# Mutating a nanobody against a DUF1476 protein

The target was the DUF1476 domain-containing protein from *Epibacterium ulvae*.

Target sequence: MTTFDERETAFENKFAHQQTLLFFALARSNKLLGLWAASILGKPKDAADAYAASLVHEELRTATPGRVLERVAEDLHNSRSMEAVAKKHSQLLADVIEDLYHNPNQRIPNPTALP

Starting nanobody, numbered sequentially along the chain: QVQLVESGGGLVQAGDSLRLSCAASGRTFRKYPNGWFRQALGKEREFVAVIFWNQDFTYYTDSVKGRFTISRDNAKNTVYLQMNSLKPEDTAVYYCARIGPTKVGRDGSIERKYYWGQGTQVTVSS

The two are predicted to dock like this:
């Protein structure tokens, strides 16, 4: 009883921590993707920051996974393909996750352990 | 299996406050974020606020920052949305949500399942 409950609780806490990490990593990578796209669009600093912030909200706003990549590709028109946007986003996400692993004040699990 | 029941909606005047409640029934894995969304007539459902279970992080859409506060009572498995300084623009059906696990595929695809309550109407008259 208690040993089984203790293991289930430990697994749930580890899983919740991984999901919290992934949530913030995705949010940061969406922000960075927005700054990258804003640079391509030639936006000045304030407009670039606002655009990037809007992408962080977009996925949550619509509750539709992947909507951020579609929005960025639409905004870039002929400057970048959907495939190029997705590739850039994947690179940014990997970089953000790597940075989070080097944070000594967090116990951040390896994202590749997620199902 | 997961049931989310919202309450606390109603008709109020601009400037008033309301507190929405979202009770989860049954045994659930409580480590996922809980959130509030809203849908005004003729518009898409949009994000309002989210709270993480085990770290008490919160995040709000810009139009409600400083006016709305999301919170939770772990003992009651209940999430709240305190809405102050209500405006007519806040009129909507408010939905409680559990945001399920996020999965990122090798191709960069993102999968996330949302679990929704039935909604509670909030109407703010001018």
């Amino acid at each position: 009883m208690t040993t089984f409950d203790e293991r289930e609780t430990a697994f749930e806490n580890k899983f919740a921590h991984q999901q919290t990490l992934l949530f913030f990593a995705l949010a940061r990578s969406n922000k960075l993707l927005g700054l990258w796209a804003a640079s391509i669009l030639g936006k000045p600093k304030d407009a670039a920051d606002a655009y990037a912030a809007s992408l962080v909200h977009e996925e949550l706003r619509t509750a539709t996974p992947g909507r951020v990549l579609e929005r960025v590709a639409e905004d870039l028109h002929n400057s970048r393909s959907m495939e190029a946007v997705a590739k850039k986003h994947s690179q940014l996400l990997a970089d953000v996750i790597e940075d989070l692993y080097h944070n000594p004040n967090q116990r951040i699990p390896n994202p590749t352990a997620l199902p | 299996q997961v049931q989310l029941v919202e309450s606390g909606g109603g008709l109020v005047q601009a400037g008033d406050s309301l507190r929405l409640s979202c009770a989860a029934s049954g045994r659930t894995f409580r480590k996922y974020p809980n959130g509030w969304f809203r849908q005004a007539l003729g518009k898409e459902r949009e994000f309002v606020a989210v709270i993480f279970w085990n770290q008490d992080f919160t995040y709000y859409t810009d139009s409600v920052k400083g006016r709305f506060t999301i919170s939770r009572d772990n003992a009651k498995n209940t999430v709240y949305l305190q809405m102050n300084s209500l405006k007519p623009e806040d009129t909507a059906v408010y939905y409680c949500a559990r945001i399920g696990p996020t999965k990122v595929g090798r191709d960069g695809s993102i999968e996330r399942k949302y679990y929704w309550g039935q909604g509670t109407q909030v109407t703010v008259s001018s």

All structures and binding effects here were computed, and only experiments could confirm them.

## Design 1: K103M

K103M, in CDR3, was predicted to be tolerated, with binding about the same as the parent's. Neither lysine nor methionine held a steady contact with the target, which may be why removing the charge mattered little. The starting sequence remained the parent.

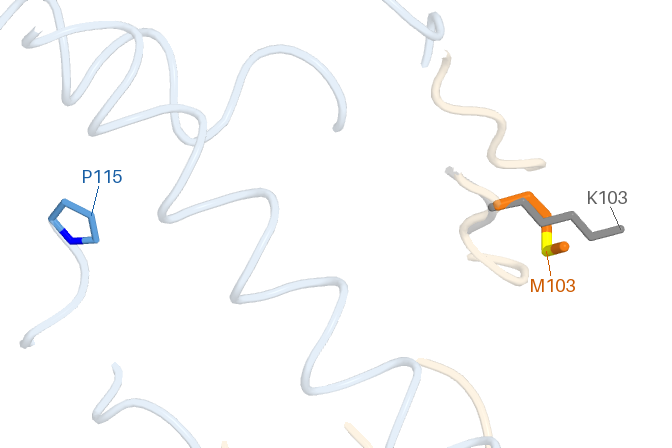
K103M near target P115, with the old side chain gray, the new one orange and target residues blue, as in all close-ups. Throughout, dashed lines are the polar contacts of just the one model drawn; the description keeps to bonds found in a majority of the models.

## Design 2: F52W/Y114E

With F52W/Y114E, predicted binding was much weaker. In the parent, CDR2 residue F52 lay against target T20, F23 and F24, and CDR3 residue Y114 against target A63. The variant could not be placed reliably, so crowding by tryptophan and a charge on a nonpolar patch remained only possible explanations.

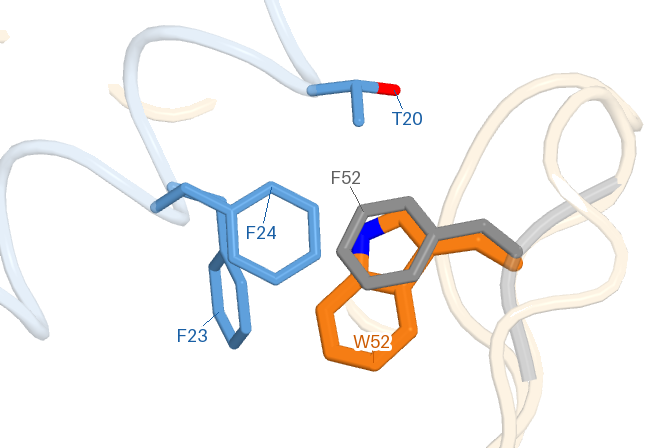
F52W with target T20, F23 and F24.

## Design 3: I110F/R112G

The CDR3 pair I110F/R112G was predicted to be severely damaging. Binder I110 had packed against target L26 and P65, while R112 formed a salt bridge with target E59. No dependable pose emerged, and the effect of the bulkier ring could not be separated from that of removing the arginine side chain.

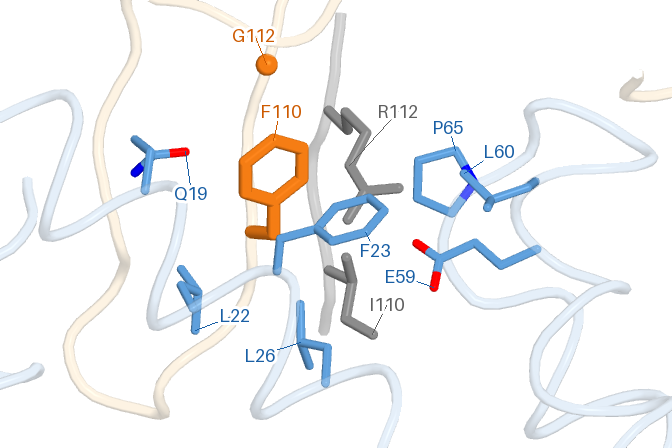
I110F/R112G laid onto the parent's pose, with target Q19, L22, F23, L26, E59, L60 and P65.

## Design 4: F52W/R112L

F52W/R112L was predicted to bind more weakly. Leucine could not keep the salt bridge to target E59, and tryptophan added bulk where F52 had met target T20, F23 and F24, but the new contacts were uncertain. Both designs containing F52W had fared poorly, casting suspicion on it without isolating it.

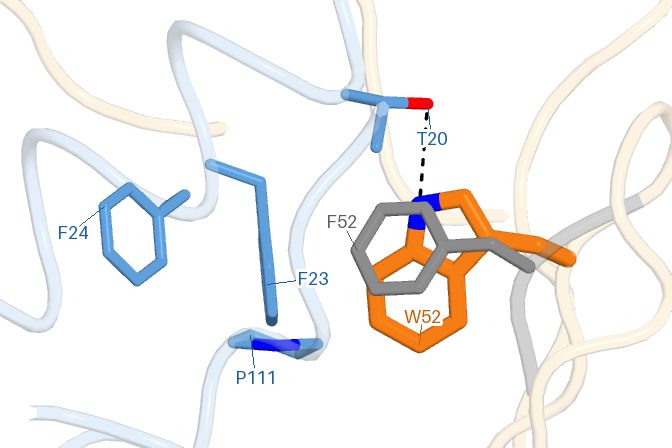
F52W with target T20, F23, F24 and P111.

## Design 5: Y32D/T58V

Y32D/T58V was predicted to bind more tightly and became the parent. In CDR1, Y32 had rested on target F15, whereas D32 had no steady partner. Position 58, in CDR2, made no lasting contact before or after. The contacts did not explain the gain, and neither mutation could be credited alone.

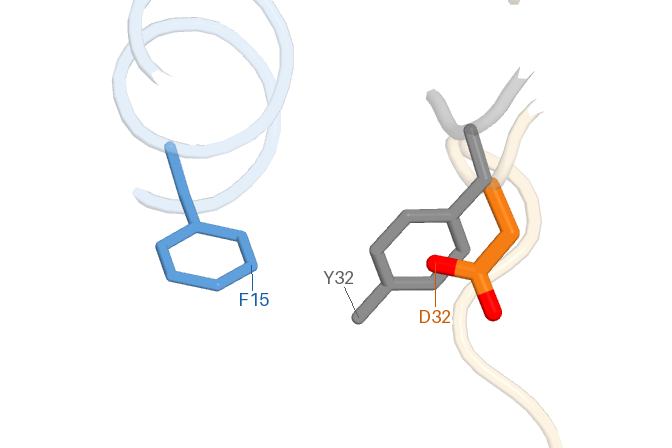
Y32D beside target F15.

## Design 6: P101Y

Predicted binding was stronger with P101Y, which was carried forward. This CDR3 proline had touched target F15. Tyrosine instead packed against target L22 and F23 and made a backbone hydrogen bond to Q19, so its larger ring probably covered this hydrophobic helix face better.

The pose also shifted. Binder D32 and P33 met target F15 and Q19, respectively, and framework E44 gained a salt bridge to target R67. Binder T102 let go of target Q19 and L22, and binder F57 left target I108.

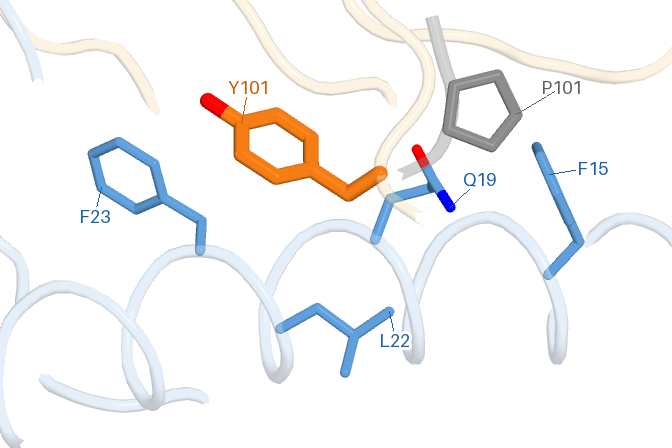
P101Y with target F15, Q19, L22 and F23.

## Design 7: G108I/S109R

G108I/S109R, in CDR3, left predicted binding about level and was not kept. Where glycine had only grazed the target, binder I108 packed against target L93 and A94. It also made a backbone hydrogen bond to target S90, but binder D107 lost its own, perhaps an even trade. Binder position 109 still only brushed target L93.

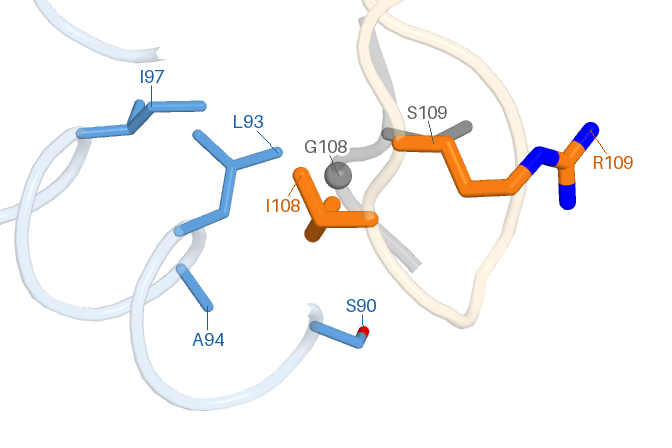
G108I/S109R with target S90, L93, A94 and I97.

## Design 8: K31P/S109R

The K31P/S109R design was predicted to bind far more weakly. In the parent, CDR1 residue K31 formed a salt bridge with target E12. Proline touched target E12 and F15 but offered no charge, and binder R30 and N54 lost contact with target F15 and H17, respectively. Binder R109 stayed peripheral, making K31P the likelier cause.

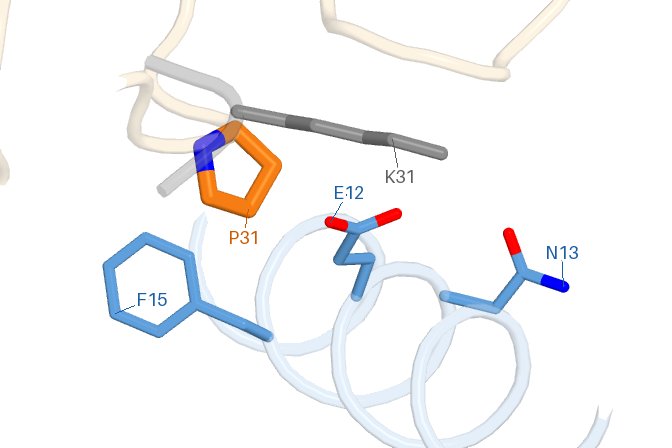
K31P with target E12, N13 and F15.

## Design 9: D107L

D107L was predicted to be tolerated, without a gain that would change the parent. Both residues at this CDR3 position made a backbone hydrogen bond to target S90, an interaction that apparently did not need the acidic side chain.

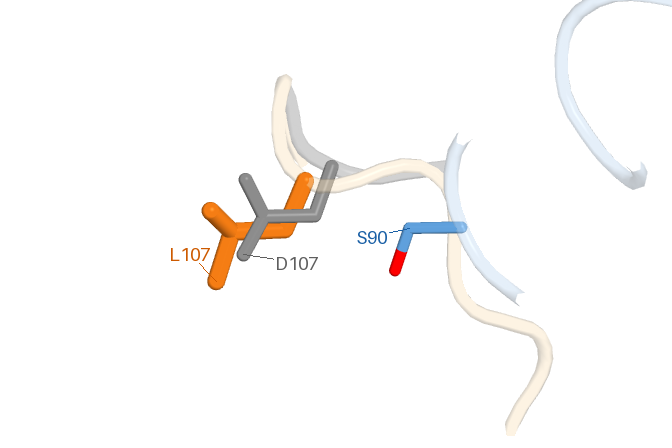
D107L beside target S90.

## Design 10: K31M

On its own, K31M was predicted to be highly damaging. Methionine packed against target F11, E12 and F15 but gave up the salt bridge to E12. Binder R30 took over that bridge and W53 reached target A16, while binder R30 and D32 left target F15 and framework F47 lost its backbone hydrogen bond with target R61. Since methionine resembles lysine in size, the result suggested that positive charge at this exact position mattered more than extra packing.

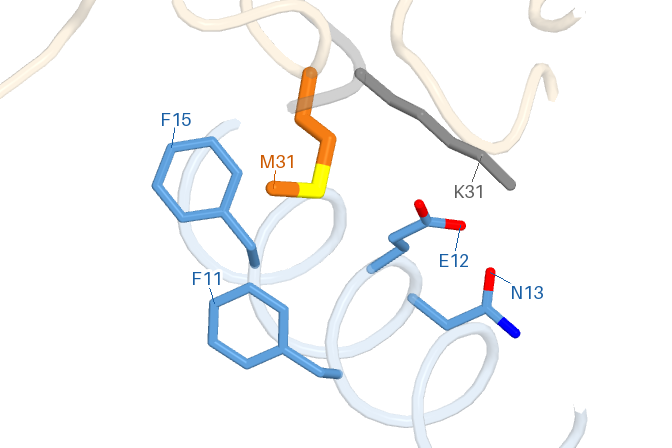
K31M with target F11, E12, N13 and F15.

## Design 11: G108I/R112V

G108I/R112V was predicted to be advantageous, and both mutations entered the parent. Binder R112 had formed a salt bridge with target E59 and hydrogen bonds to the backbone of target E59 and T62. Valine kept only the packing against E59, but binder Y114 now touched and hydrogen-bonded to that glutamate, possibly because the smaller neighbor left room.

Binder I108 replaced D107 in the backbone hydrogen bond to target S90. Elsewhere, binder Y59 gained contact with target H57, and binder E44 lost its bridge to target R67. This comparison alone could not divide the credit between the mutations.

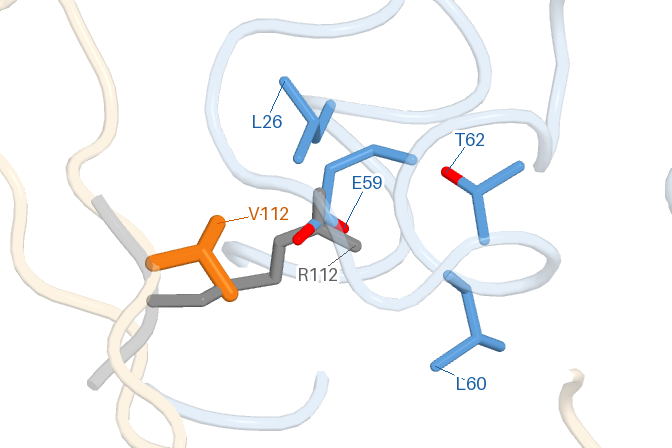
R112V with target L26, E59, L60 and T62.

## Design 12: N54I/K103L

Predicted binding was essentially unchanged by N54I/K103L, so the parent stood. Binder position 54, in CDR2, still lay against target A16 and H17, and position 103 against target L22 and I97, while binder K31 added target A16. Leucine plausibly supplied the same nonpolar surface as lysine's hydrocarbon stem.

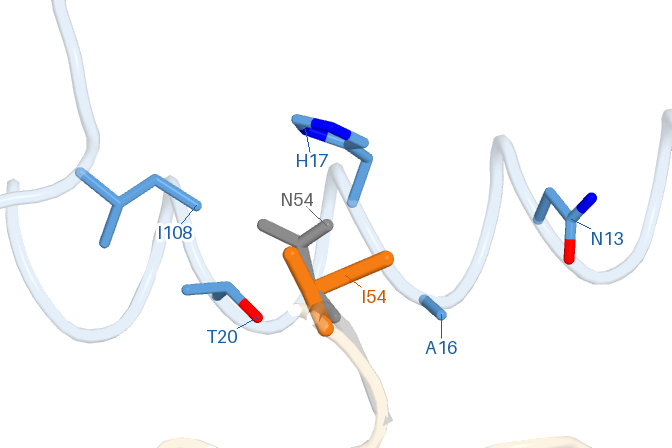
N54I with target N13, A16, H17, T20 and I108.

## Design 13: F29K

F29K, in CDR1, was predicted to be neutral and was not adopted. Phenylalanine had leaned on target E8, whereas lysine only skimmed target E12, and binder K31 gained contact with target A16. The aromatic contact therefore seemed dispensable.

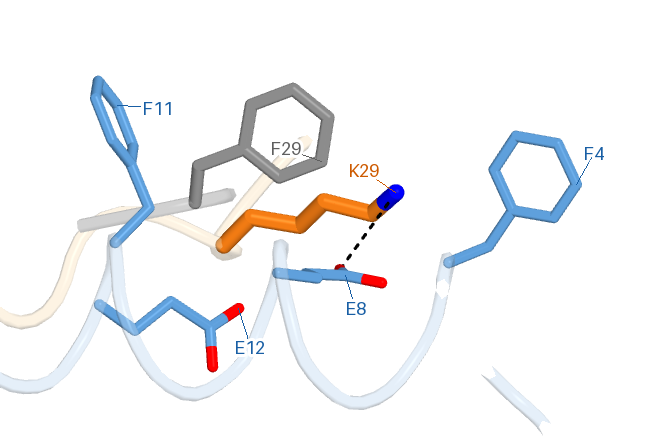
F29K with target F4, E8, F11 and E12.

## Design 14: K103S/V112L

Predicted binding was far weaker for K103S/V112L. Binder K103 had covered target L22 and I97, and V112 had sat against target E59. Serine may have been too short where methionine and leucine were tolerated, or leucine may have fitted poorly at 112. Without a reliable pose, the contacts could not settle the question.

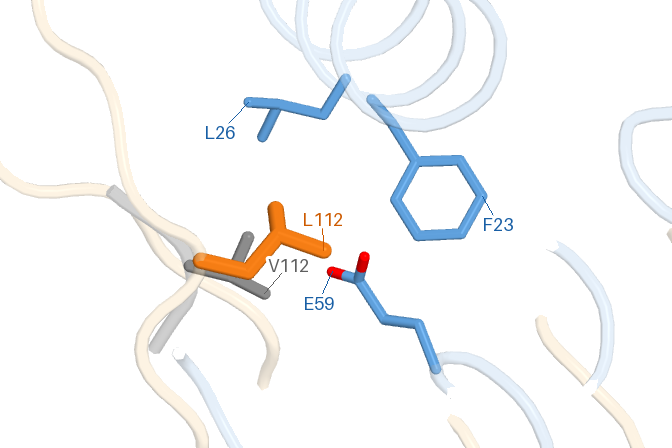
V112L with target F23, L26 and E59.

## Design 15: N54I/D107V

N54I/D107V was predicted to bind about as well as the parent, which was retained. Binder I54 kept target A16 and H17 and also reached target T20 and I108. Binder D107 had packed against target A94 and I97, but valine merely grazed target S90. These changes, along with new contacts from binder K31 and F57, may have offset one another.

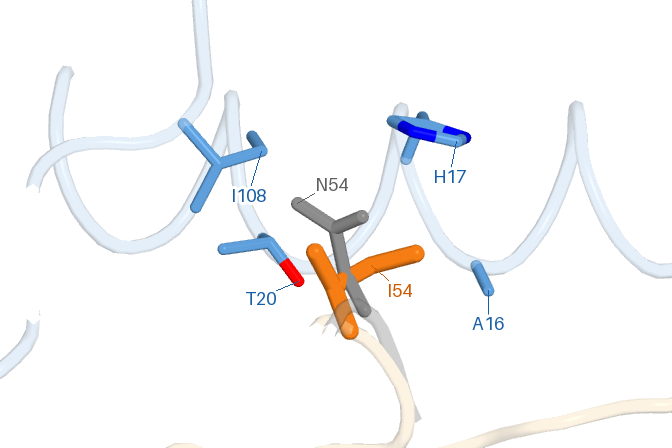
N54I with target A16, H17, T20 and I108.

## Design 16: F57D/Y114H

F57D/Y114H was predicted to be very damaging. CDR2 residue F57 had lain against target F23 and F24, while binder Y114 hydrogen-bonded to target E59 and packed against E59, A63 and P65. Aspartate would suit the aromatic patch poorly, and histidine has less reach than tyrosine, but no trustworthy pose was available to check either idea.

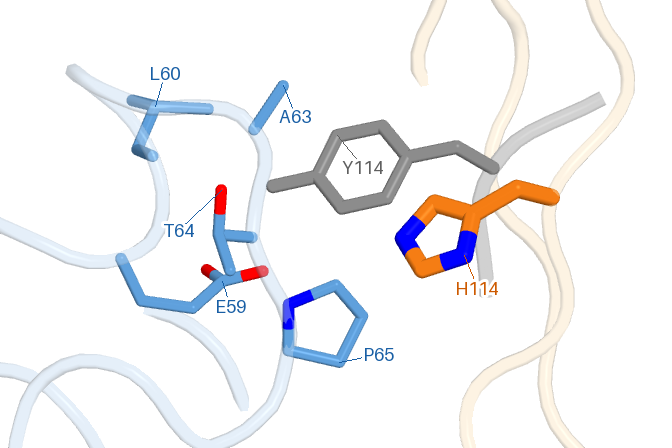
Y114H laid onto the parent's pose, with target E59, L60, A63, T64 and P65.

## Design 17: S109R

S109R alone made little difference to predicted binding and was left out. Like serine, arginine hardly reached target L93. This variant differed from design 7 only by R112V yet matched a better parent, indirectly suggesting that R112V contributed to the earlier gain.

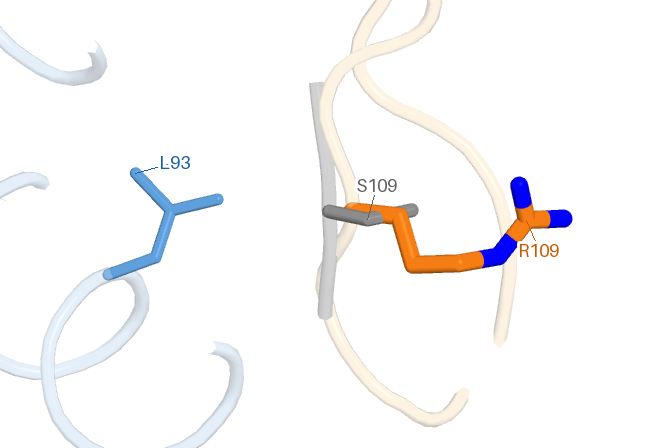
S109R beside target L93.

## Design 18: K31W/G100Y

With K31W/G100Y, the nanobody was predicted to bind more weakly. Tryptophan covered target E12, F15 and A16, and Y100 in CDR3 packed against target F15 and Q19, where glycine had made scant contact. Binder R30 again bridged to target E12 and left F15. The added packing apparently failed to replace the K31 salt bridge, although G100Y could also have contributed to the loss.

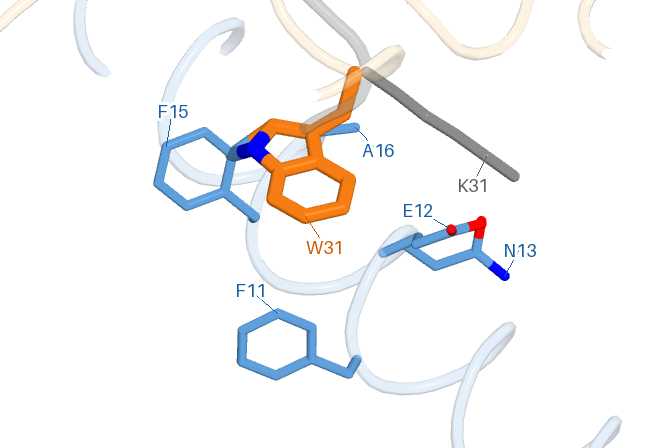
K31W with target F11, E12, N13, F15 and A16.

## The final design

The best was design 11, carrying Y32D/T58V/P101Y/G108I/R112V. It was predicted to bind far more tightly than the start, with a confidently modelled interface.

Final sequence: QVQLVESGGGLVQAGDSLRLSCAASGRTFRKDPNGWFRQALGKEREFVAVIFWNQDFVYYTDSVKGRFTISRDNAKNTVYLQMNSLKPEDTAVYYCARIGYTKVGRDISIEVKYYWGQGTQVTVSS

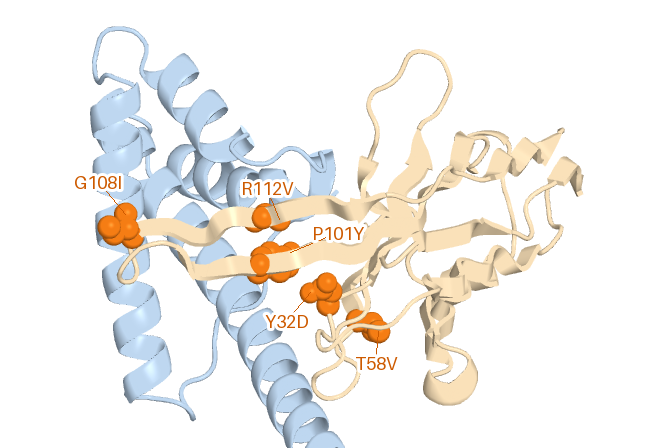
The whole final complex, with the target pale blue, the binder pale orange and side chains that differ from the start as orange spheres.

## What this target wants from a binder

The predictions favored aromatic side chains against the target helix bearing Q19, L22, F23 and F24. Binder Y101 had the most direct support, while F52 and F57 were changed only in paired mutations. They also favored lysine at binder 31, opposite target E12.

Around target E59, the preferred arrangement was a compact V112 beside a hydrogen-bonding Y114. Nearby, aliphatic binder I110 covered target L22, L26 and L93, and framework aromatics F37, F47 and W116 met the patch around target L60 and A63, though these aromatics were never varied.

Binder positions 29, 54, 107 and 109 accepted the replacements tried without predicted benefit, and 103 accepted long nonpolar side chains. The predictions argued against trading the charge of K31 for hydrophobic contact and, less certainly, against enlarging binder 52 or 110, shortening 103, placing leucine or glycine at 112, or replacing F57 and Y114.